# Editing a minibinder against a DUF7344 domain-containing protein

The target is a DUF7344 domain-containing protein, or possibly one domain of it: MNSDTTNAEQGSGDGSLPPNEIFDLLLNRRRRHALYFLSRRVGAVSIEELADGIAHREGTKRPDDRERISTGLHHIHLPKLVEAKVVTYDPATERVERLPACERLDPYLELAETDDLVHSPCPK

The starting design is a 66-residue minibinder: SLRIRALLFLIELMEKYPGMSLSELREWVKNGGDKEAYEYFKDPEKSKEALEIILEFIDKLKERQN

The predicted pose of the binder on its target:
Amino acid sequence: MNSDTTNAEQGSGDGSLPPNEIFDLLLNRRRRHALYFLSRRVGAVSIEELADGIAHREGTKRPDDRERISTGLHHIHLPKLVEAKVVTYDPATERVERLPACERLDPYLELAETDDLVHSPCPK
Amino acid sequence: SLRIRALLFLIELMEKYPGMSLSELREWVKNGGDKEAYEYFKDPEKSKEALEIILEFIDKLKERQN
Repeated sequence: MNSDTTNAEQGSGDGSLPPNEIFDLLLNRRRRHALYFLSRRVGAVSIEELADGIAHREGTKRPDDRERISTGLHHIHLPKLVEAKVVTYDPATERVERLPACERLDPYLELAETDDLVHSPCPK
Repeated sequence: SLRIRALLFLIELMEKYPGMSLSELREWVKNGGDKEAYEYFKDPEKSKEALEIILEFIDKLKERQN
């Protein structure tokens, strides 16, 4: 069975992130801000802490924005990050933590973060 | 932001040329990348600036992978 499988990722990625997955994960600005927040924390954080951190980095103070961010994390961003095996999510505690594979994103996140922090008025 | 677009373009190049090491990609960018950059950015000044940014990104990525 071994050689027939051709070993393409045998079900769980070996901590490797091919460029197309890196591209997809970095395409969304809110997802980048989530990753920036996680890169500065040790250990797991709650979804509410993550949503607060994203709201702070995006500079929004509206009450609805935190809830919208949390909803997007639950339904869009965390599923993508978990599927790529760069974070883990514990539904019992609602906490998120970086996995070792997430370190593959760090060089790219460092390159992107400078621009995201300086904040261009037009995000194009 | 030109830097984000340059980063995304670099990642697309890495997908297009998956067998290239970062050193090989750097040489490709220096020697032939301006044609694809012009096609991607559609602006000679942005293309030139983006290529400089991409070379910087490649160098930083090499530092972290070594």

The target's site is helical. P19, I22, F23 and L26 form a nonpolar surface with P107, Y108, L111 and A112, and charged residues such as R32, E103, E110 and D115 lie nearby. The starting binder meets this surface with helices 1 and 4. All structures and binding effects here come from computation rather than experiment.

Edits are always in the binder, and each candidate is built on and compared with the incumbent, the best design so far.

## 1. R3N, I4F, E12F and L61V

In helix 1, R3 rests against target D115, I4 against target R32, A112 and D115, and E12 against target F23. In helix 4, L61 touches target P107, Y108 and L111.

Predicted affinity is lower, so the starting design stays. The candidate has no reliable pose from which to read contacts. The phenylalanines may crowd the interface, or the shorter side chains may leave gaps, but the four effects cannot be separated.

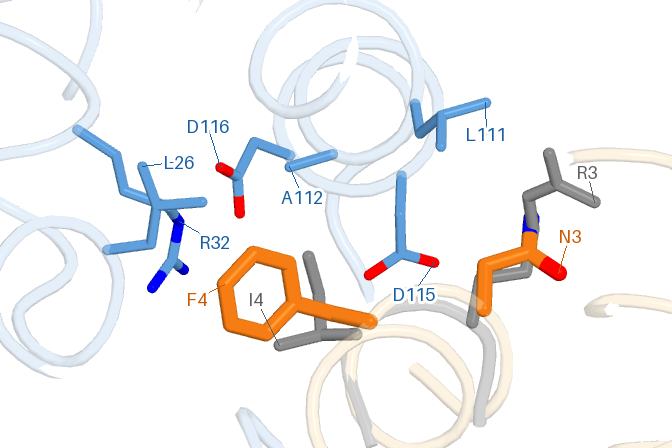
I4F and R3N laid onto the earlier pose near target R32, A112 and D115, with old side chains gray, new ones orange and target residues blue. Only one of the repeated predictions is pictured each time, with dashes for its possible hydrogen bonds; the description keeps to bonds found in a majority of the models.

## 2. R3Y and M14L

These edits lie toward opposite ends of helix 1, where R3 touches target D115 and M14 touches target P19 and Y108.

This candidate is predicted to bind more weakly and is dropped. Its placement is uncertain. Losing a positive charge beside an aspartate could hurt, as could replacing flexible methionine with branched leucine.

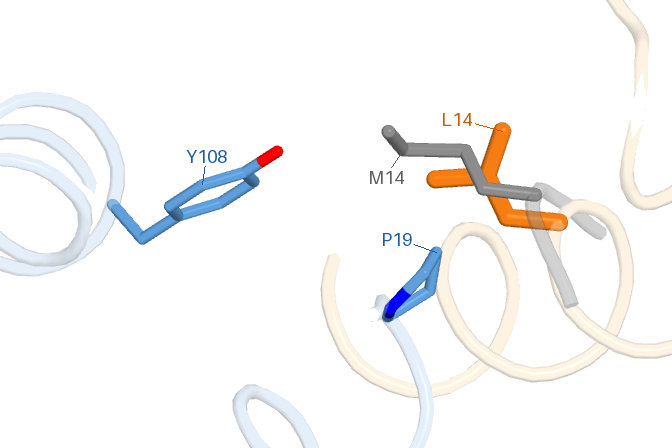
M14L overlaid on the earlier pose, with target P19 and Y108.

## 3. E15Q and F57R

E15, in helix 1, lies against target N20 and hydrogen bonds to its backbone. F57, in helix 4, leans on target L111.

The pair lowers predicted affinity, and the incumbent stands. No dependable pose emerges. Glutamine can still hydrogen bond, so a charged arginine beside the target's leucine is the more natural suspect, though neither edit is tested alone.

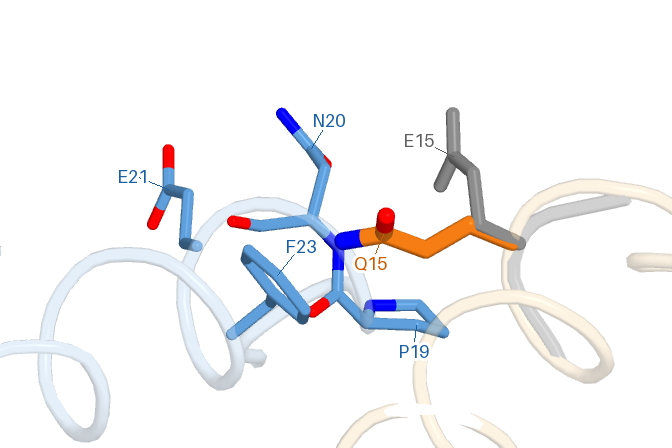
E15Q placed on the earlier pose among target P19, N20, E21 and F23.

## 4. I11L

I11 projects from helix 1 into the hydrophobic cluster of target P19, I22, F23 and Y108.

Predicted affinity is much higher, and this candidate becomes the incumbent. L11 touches the same target residues, so the contacts alone do not explain the gain. Leucine matches isoleucine in size but branches one carbon farther from the backbone and is generally more comfortable in a helix. A better fit or a steadier helix is a reasonable inference.

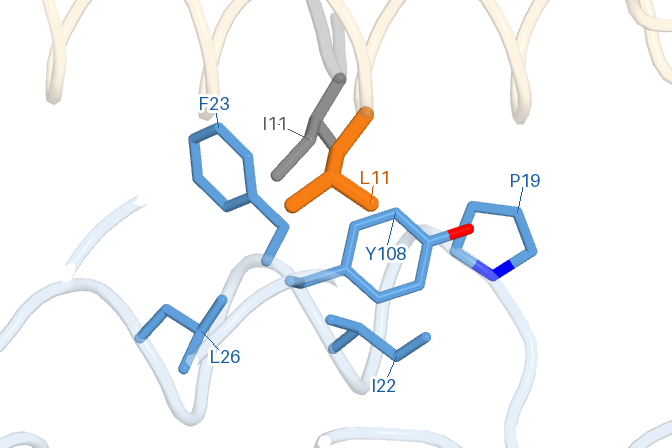
I11L with target P19, I22, F23, L26 and Y108.

## 5. L7V

One helical turn before position 11, L7 nestles against target Y108, L111 and A112.

With this single edit, the binder is predicted to bind far more weakly, so L7 stays. The candidate cannot be placed with confidence. Valine is shorter and branches close to the backbone, so it probably fails to fill the space that leucine occupies. Being hydrophobic is apparently not enough here.

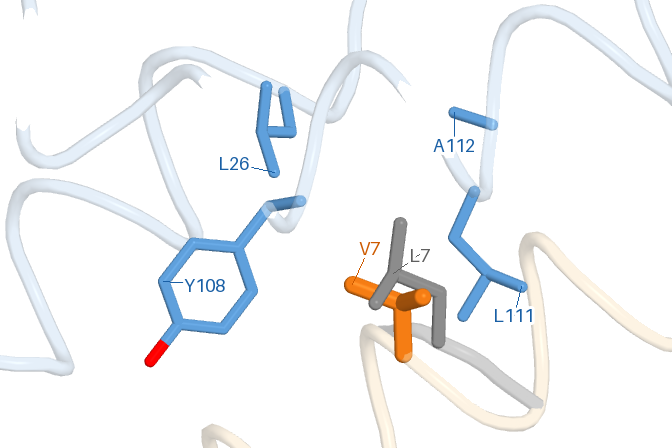
L7V beside target L26, Y108, L111 and A112.

## 6. I4W and L8V

Both positions are in helix 1. I4 contacts target R32, A112 and D115, while L8 contacts target F23, L26 and L27.

Predicted affinity falls sharply, and neither edit is kept. There is no trustworthy pose to inspect. Tryptophan may be too bulky, which would fit the loss in the candidate carrying I4F, but the shorter reach of V8 could contribute too.

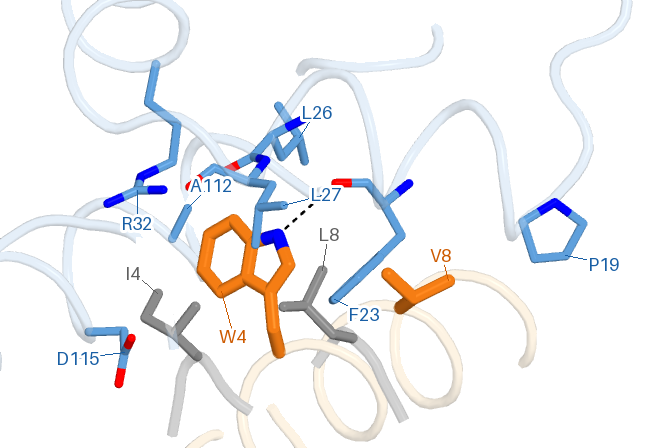
I4W and L8V with target F23, L26, L27, R32, A112 and D115.

## 7. E12R and K60E

These edits reverse two charges. E12 in helix 1 rests on target F23, and K60 in helix 4 rests on target L111.

The result is a much lower predicted affinity, leaving the incumbent in place. R12 only grazes target F23, E60 still touches target L111, and binder L61 loses its contact with target P107. Poorer packing may be responsible, and E60 may also be repelled by acidic target residues such as E110.

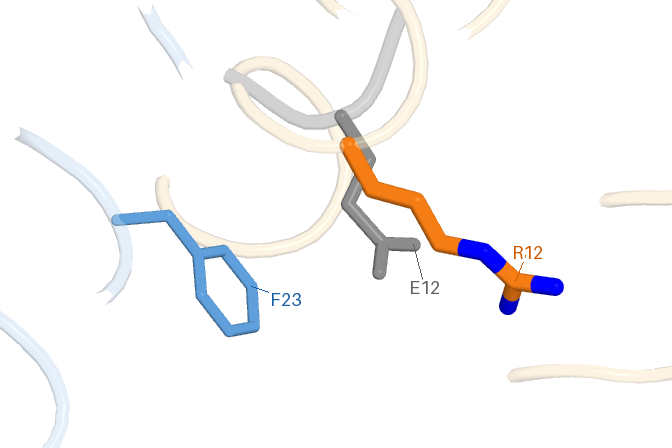
E12R next to target F23.

## 8. L11M, E15L, F57Y and R64L

In helix 1, L11 meets target P19, I22, F23 and Y108, and E15 hydrogen bonds to the backbone of target N20. In helix 4, F57 touches target L111, while R64 touches target P107 and forms a salt bridge with target E110.

The candidate is predicted to bind much more weakly and is set aside. Its binding geometry is unresolved. Leucine side chains can make neither the hydrogen bond nor the salt bridge, and M11 may lose the fit that L11 provides.

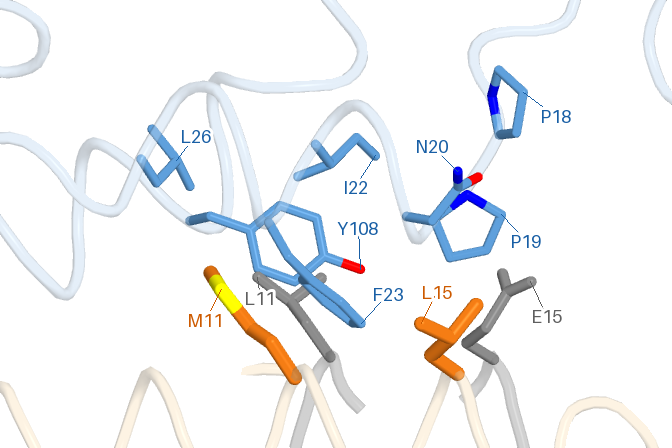
L11M and E15L near target P19, N20, I22, F23 and Y108.

## 9. E12K and I53L

E12 in helix 1 lies against target F23. I53 in helix 4 has no persistent contact with the target.

Predicted affinity is higher, and both edits join I11L in the incumbent. K12 keeps the contact with target F23, and L53 still has no steady partner on the target. Elsewhere, binder R3 gains a hydrogen bond to the backbone of target L111. Lysine may suit a target that is acidic overall, or L53 may adjust how the binder's helices pack. Positive charge at position 12 is no guarantee, since the candidate containing E12R fares badly.

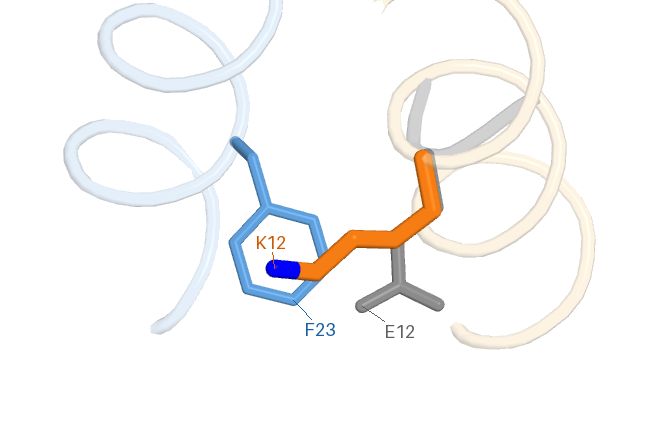
E12K alongside target F23.

## 10. L8V and Q65E

L8 in helix 1 reaches target F23, L26 and L27. Q65, near the end of helix 4, makes no lasting target contact.

This pair gives a far lower predicted affinity and is discarded. No convincing pose is found. Trimming L8 could cost hydrophobic contact, while E65 adds negative charge just after binder R64, which faces an acidic part of the target. Either or both could matter.

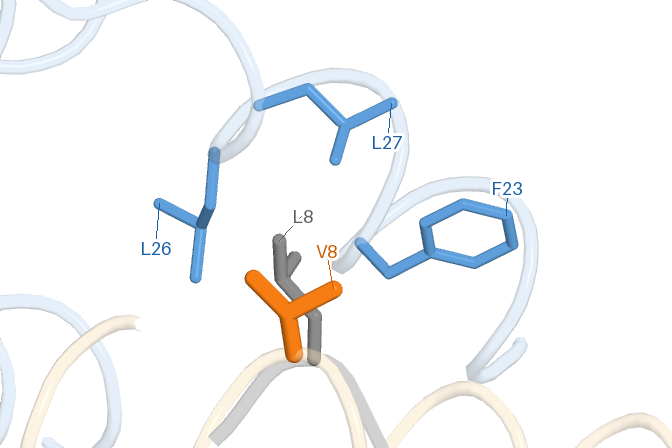
L8V with target F23, L26 and L27.

## 11. L11I and F57A

L11, which contacts target P19, I22, F23 and Y108, returns to its starting identity. F57, which touches target L111 from helix 4, shrinks to alanine.

Binding is predicted to be much weaker, so the incumbent holds. The pose is too uncertain to interpret. Undoing the gain of candidate 4 is a likely cause, and removing the ring at position 57 may add to the loss.

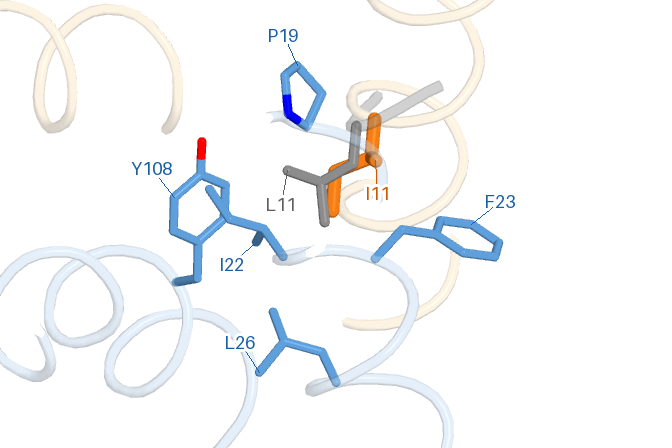
L11I among target P19, I22, F23, L26 and Y108.

## 12. L8V, M14Q, E15M and F57V

In helix 1, L8 touches target F23, L26 and L27, M14 touches target P19 and Y108, and E15 touches target N20. In helix 4, F57 sits against target L111.

This candidate is predicted to bind more tightly, and all four edits carry forward. Q14 stays against target P19 and hydrogen bonds to target Y108. M15 spreads over target P19, N20 and F23, V57 reaches target P107 as well as L111, and V8 retains only target F23.

The binder's N-terminus also adjusts. The backbones of S1 and L2 now hydrogen bond to target D115, replacing the earlier S1 bond, and R3 settles against target L111. Meanwhile, binder I4 loses target R32 and binder L7 loses target A112.

The new hydrogen bonds and broader methionine contact plausibly outweigh the losses, but no single edit can take the credit. L8V also appears in two rejected candidates, so it may simply be tolerated in this company.

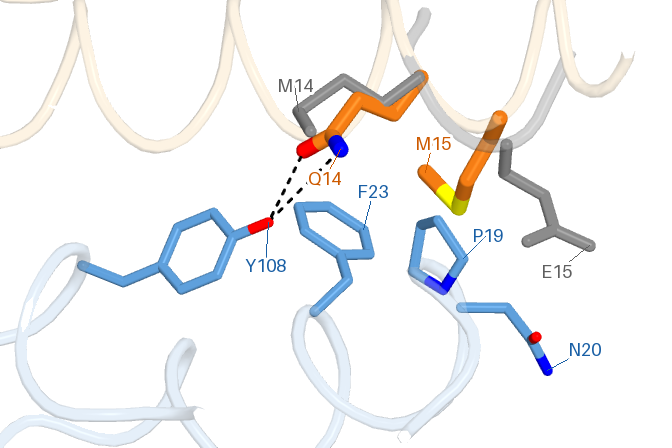
E15M and M14Q with target P19, N20, F23 and Y108.

## 13. A6L, L7F, K12P and R64I

In helix 1, A6 touches target L111, L7 meets target L26, Y108 and L111, and K12 now just brushes target F23. In helix 4, R64 lies against target P107 and E103, forming a salt bridge with the latter.

Predicted affinity drops steeply, and the edits are rejected. The candidate lacks a well-defined pose. Proline probably disrupts helix 1, the larger side chains at positions 6 and 7 may crowd the interface, and isoleucine cannot form a salt bridge.

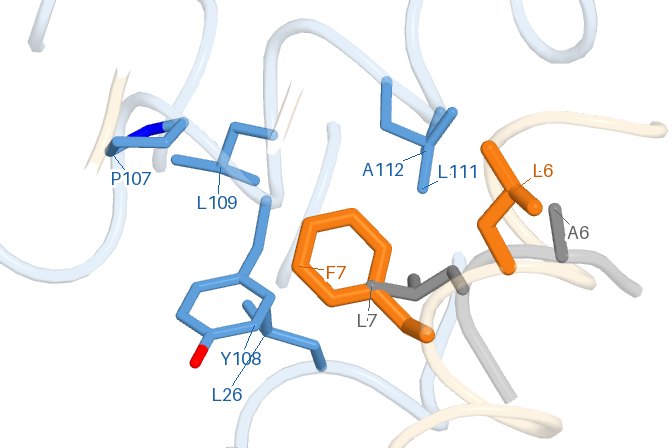
L7F and A6L superimposed on the earlier pose near target L26, Y108, L111 and A112.

## 14. Y40F

Y40 is in helix 3 and has no regular contact with the target. The edit removes its hydroxyl group.

Predicted affinity is essentially unchanged, and the incumbent keeps Y40. F40 makes no steady target contact either, which suggests that the hydroxyl matters little to the interface.

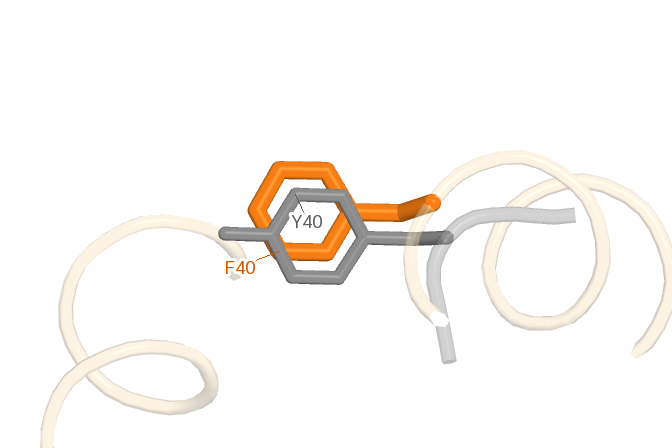
Y40F, with no target residue close enough to be drawn.

## 15. R3L and A6V

R3, early in helix 1, lies against target L111, T114 and D115. It hydrogen bonds to the backbone of target L111, and its own backbone bonds to target D115. A turn later, A6 touches target L111.

The edited binder is predicted to bind far more weakly and is not adopted. Its position on the target is unclear. Leucine lacks both the charge and the side-chain hydrogen bonding of arginine, a plausible cause, although this pair alone cannot rule out A6V.

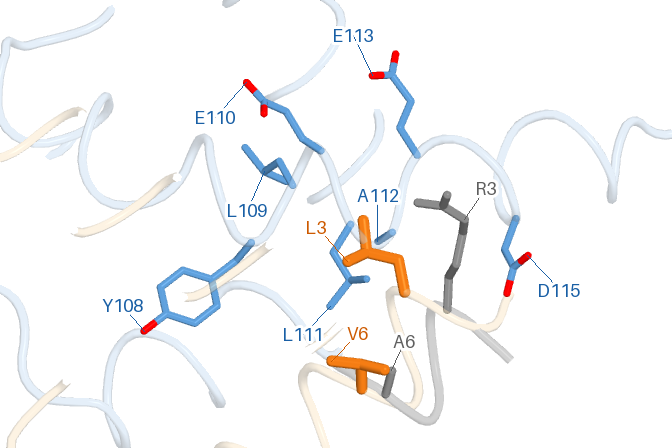
R3L and A6V laid onto the earlier pose near target Y108, L111, A112 and D115.

## 16. M15E, K60P, L61F and R64L

M15 in helix 1 covers target P19, N20 and F23. In helix 4, K60, L61 and R64 all touch target P107. L61 also meets target Y108, while K60 and R64 form salt bridges with target E110 and E103, respectively.

Predicted affinity is much lower, and the incumbent remains. Without a reliable pose, the explanation rests on chemistry. Both salt bridges become impossible, proline is likely to distort helix 4, and glutamate is a poorer match for the nonpolar surface under M15.

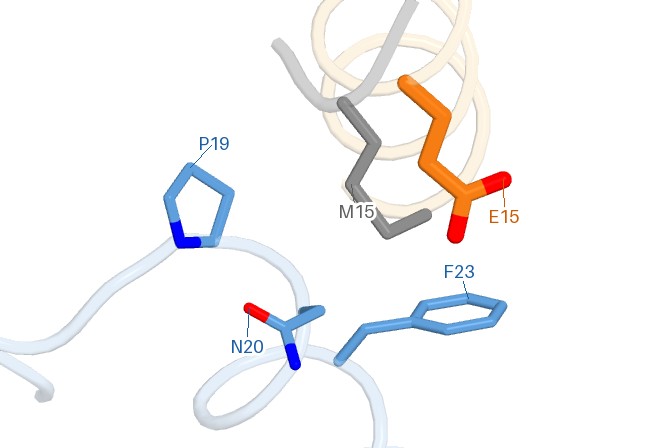
M15E overlaid on the earlier pose with target P19, N20 and F23.

## 17. A6V

A6, which touches target L111 from helix 1, is now edited alone.

Predicted affinity stays about the same, so A6 is retained. V6 still touches target L111, though binder I4 loses its backbone hydrogen bond to target D115. Because valine is tolerated here, R3L is the likely source of the loss in candidate 15, unless the two edits interact.

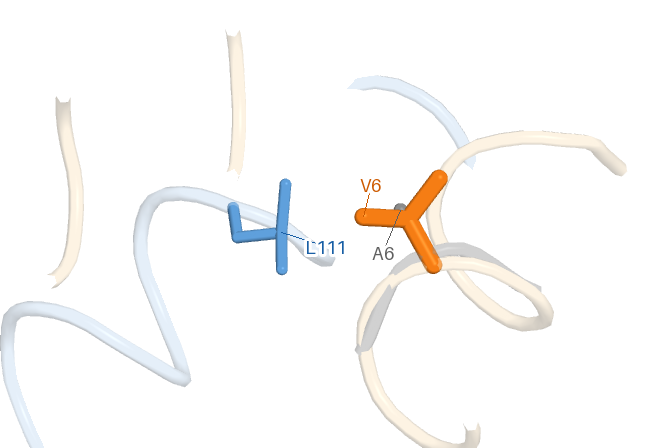
A6V beside target L111.

## The final design and what this target wants

The best design overall is candidate 12: SLRIRALVFLLKLQMKYPGMSLSELREWVKNGGDKEAYEYFKDPEKSKEALELILEVIDKLKERQN

It carries L8V, I11L, E12K, M14Q, E15M, I53L and F57V. It is predicted to bind much more tightly than the starting design, and its interface is modelled with confidence.

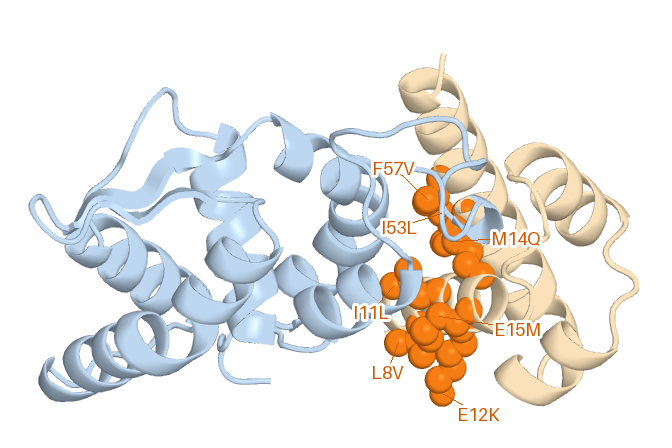
The whole final complex, with the target pale blue, the binder pale orange and side chains that differ from the start as orange spheres.

The predictions favor leucine at binder positions 7 and 11, which together cover target I22, F23, L26, Y108 and L111. These are the best-supported preferences, because single edits show leucine far ahead of valine at 7 and of isoleucine at 11.

At the start of helix 1, they favor a backbone that hydrogen bonds to target D115, arginine at position 3 to reach the backbone of target L111, and isoleucine at position 4. Farther along, the favored combination has glutamine at 14 to bond with target Y108 and methionine at 15 to cover target P19, N20 and F23.

On helix 4, the favored design sets aliphatic L53, V57 and L61 against the patch formed by target P107, Y108 and L111, while K60 and R64 pair with target E110 and E103. Support for these positions, as for 4, 14 and 15, comes only from grouped edits and modelled contacts.

The predictions argue against side chains that branch next to the backbone at 7 and 11. More tentatively, they disfavor replacing R3, putting aromatics at position 4, placing proline within either contact helix, and making the end of helix 4 more negative.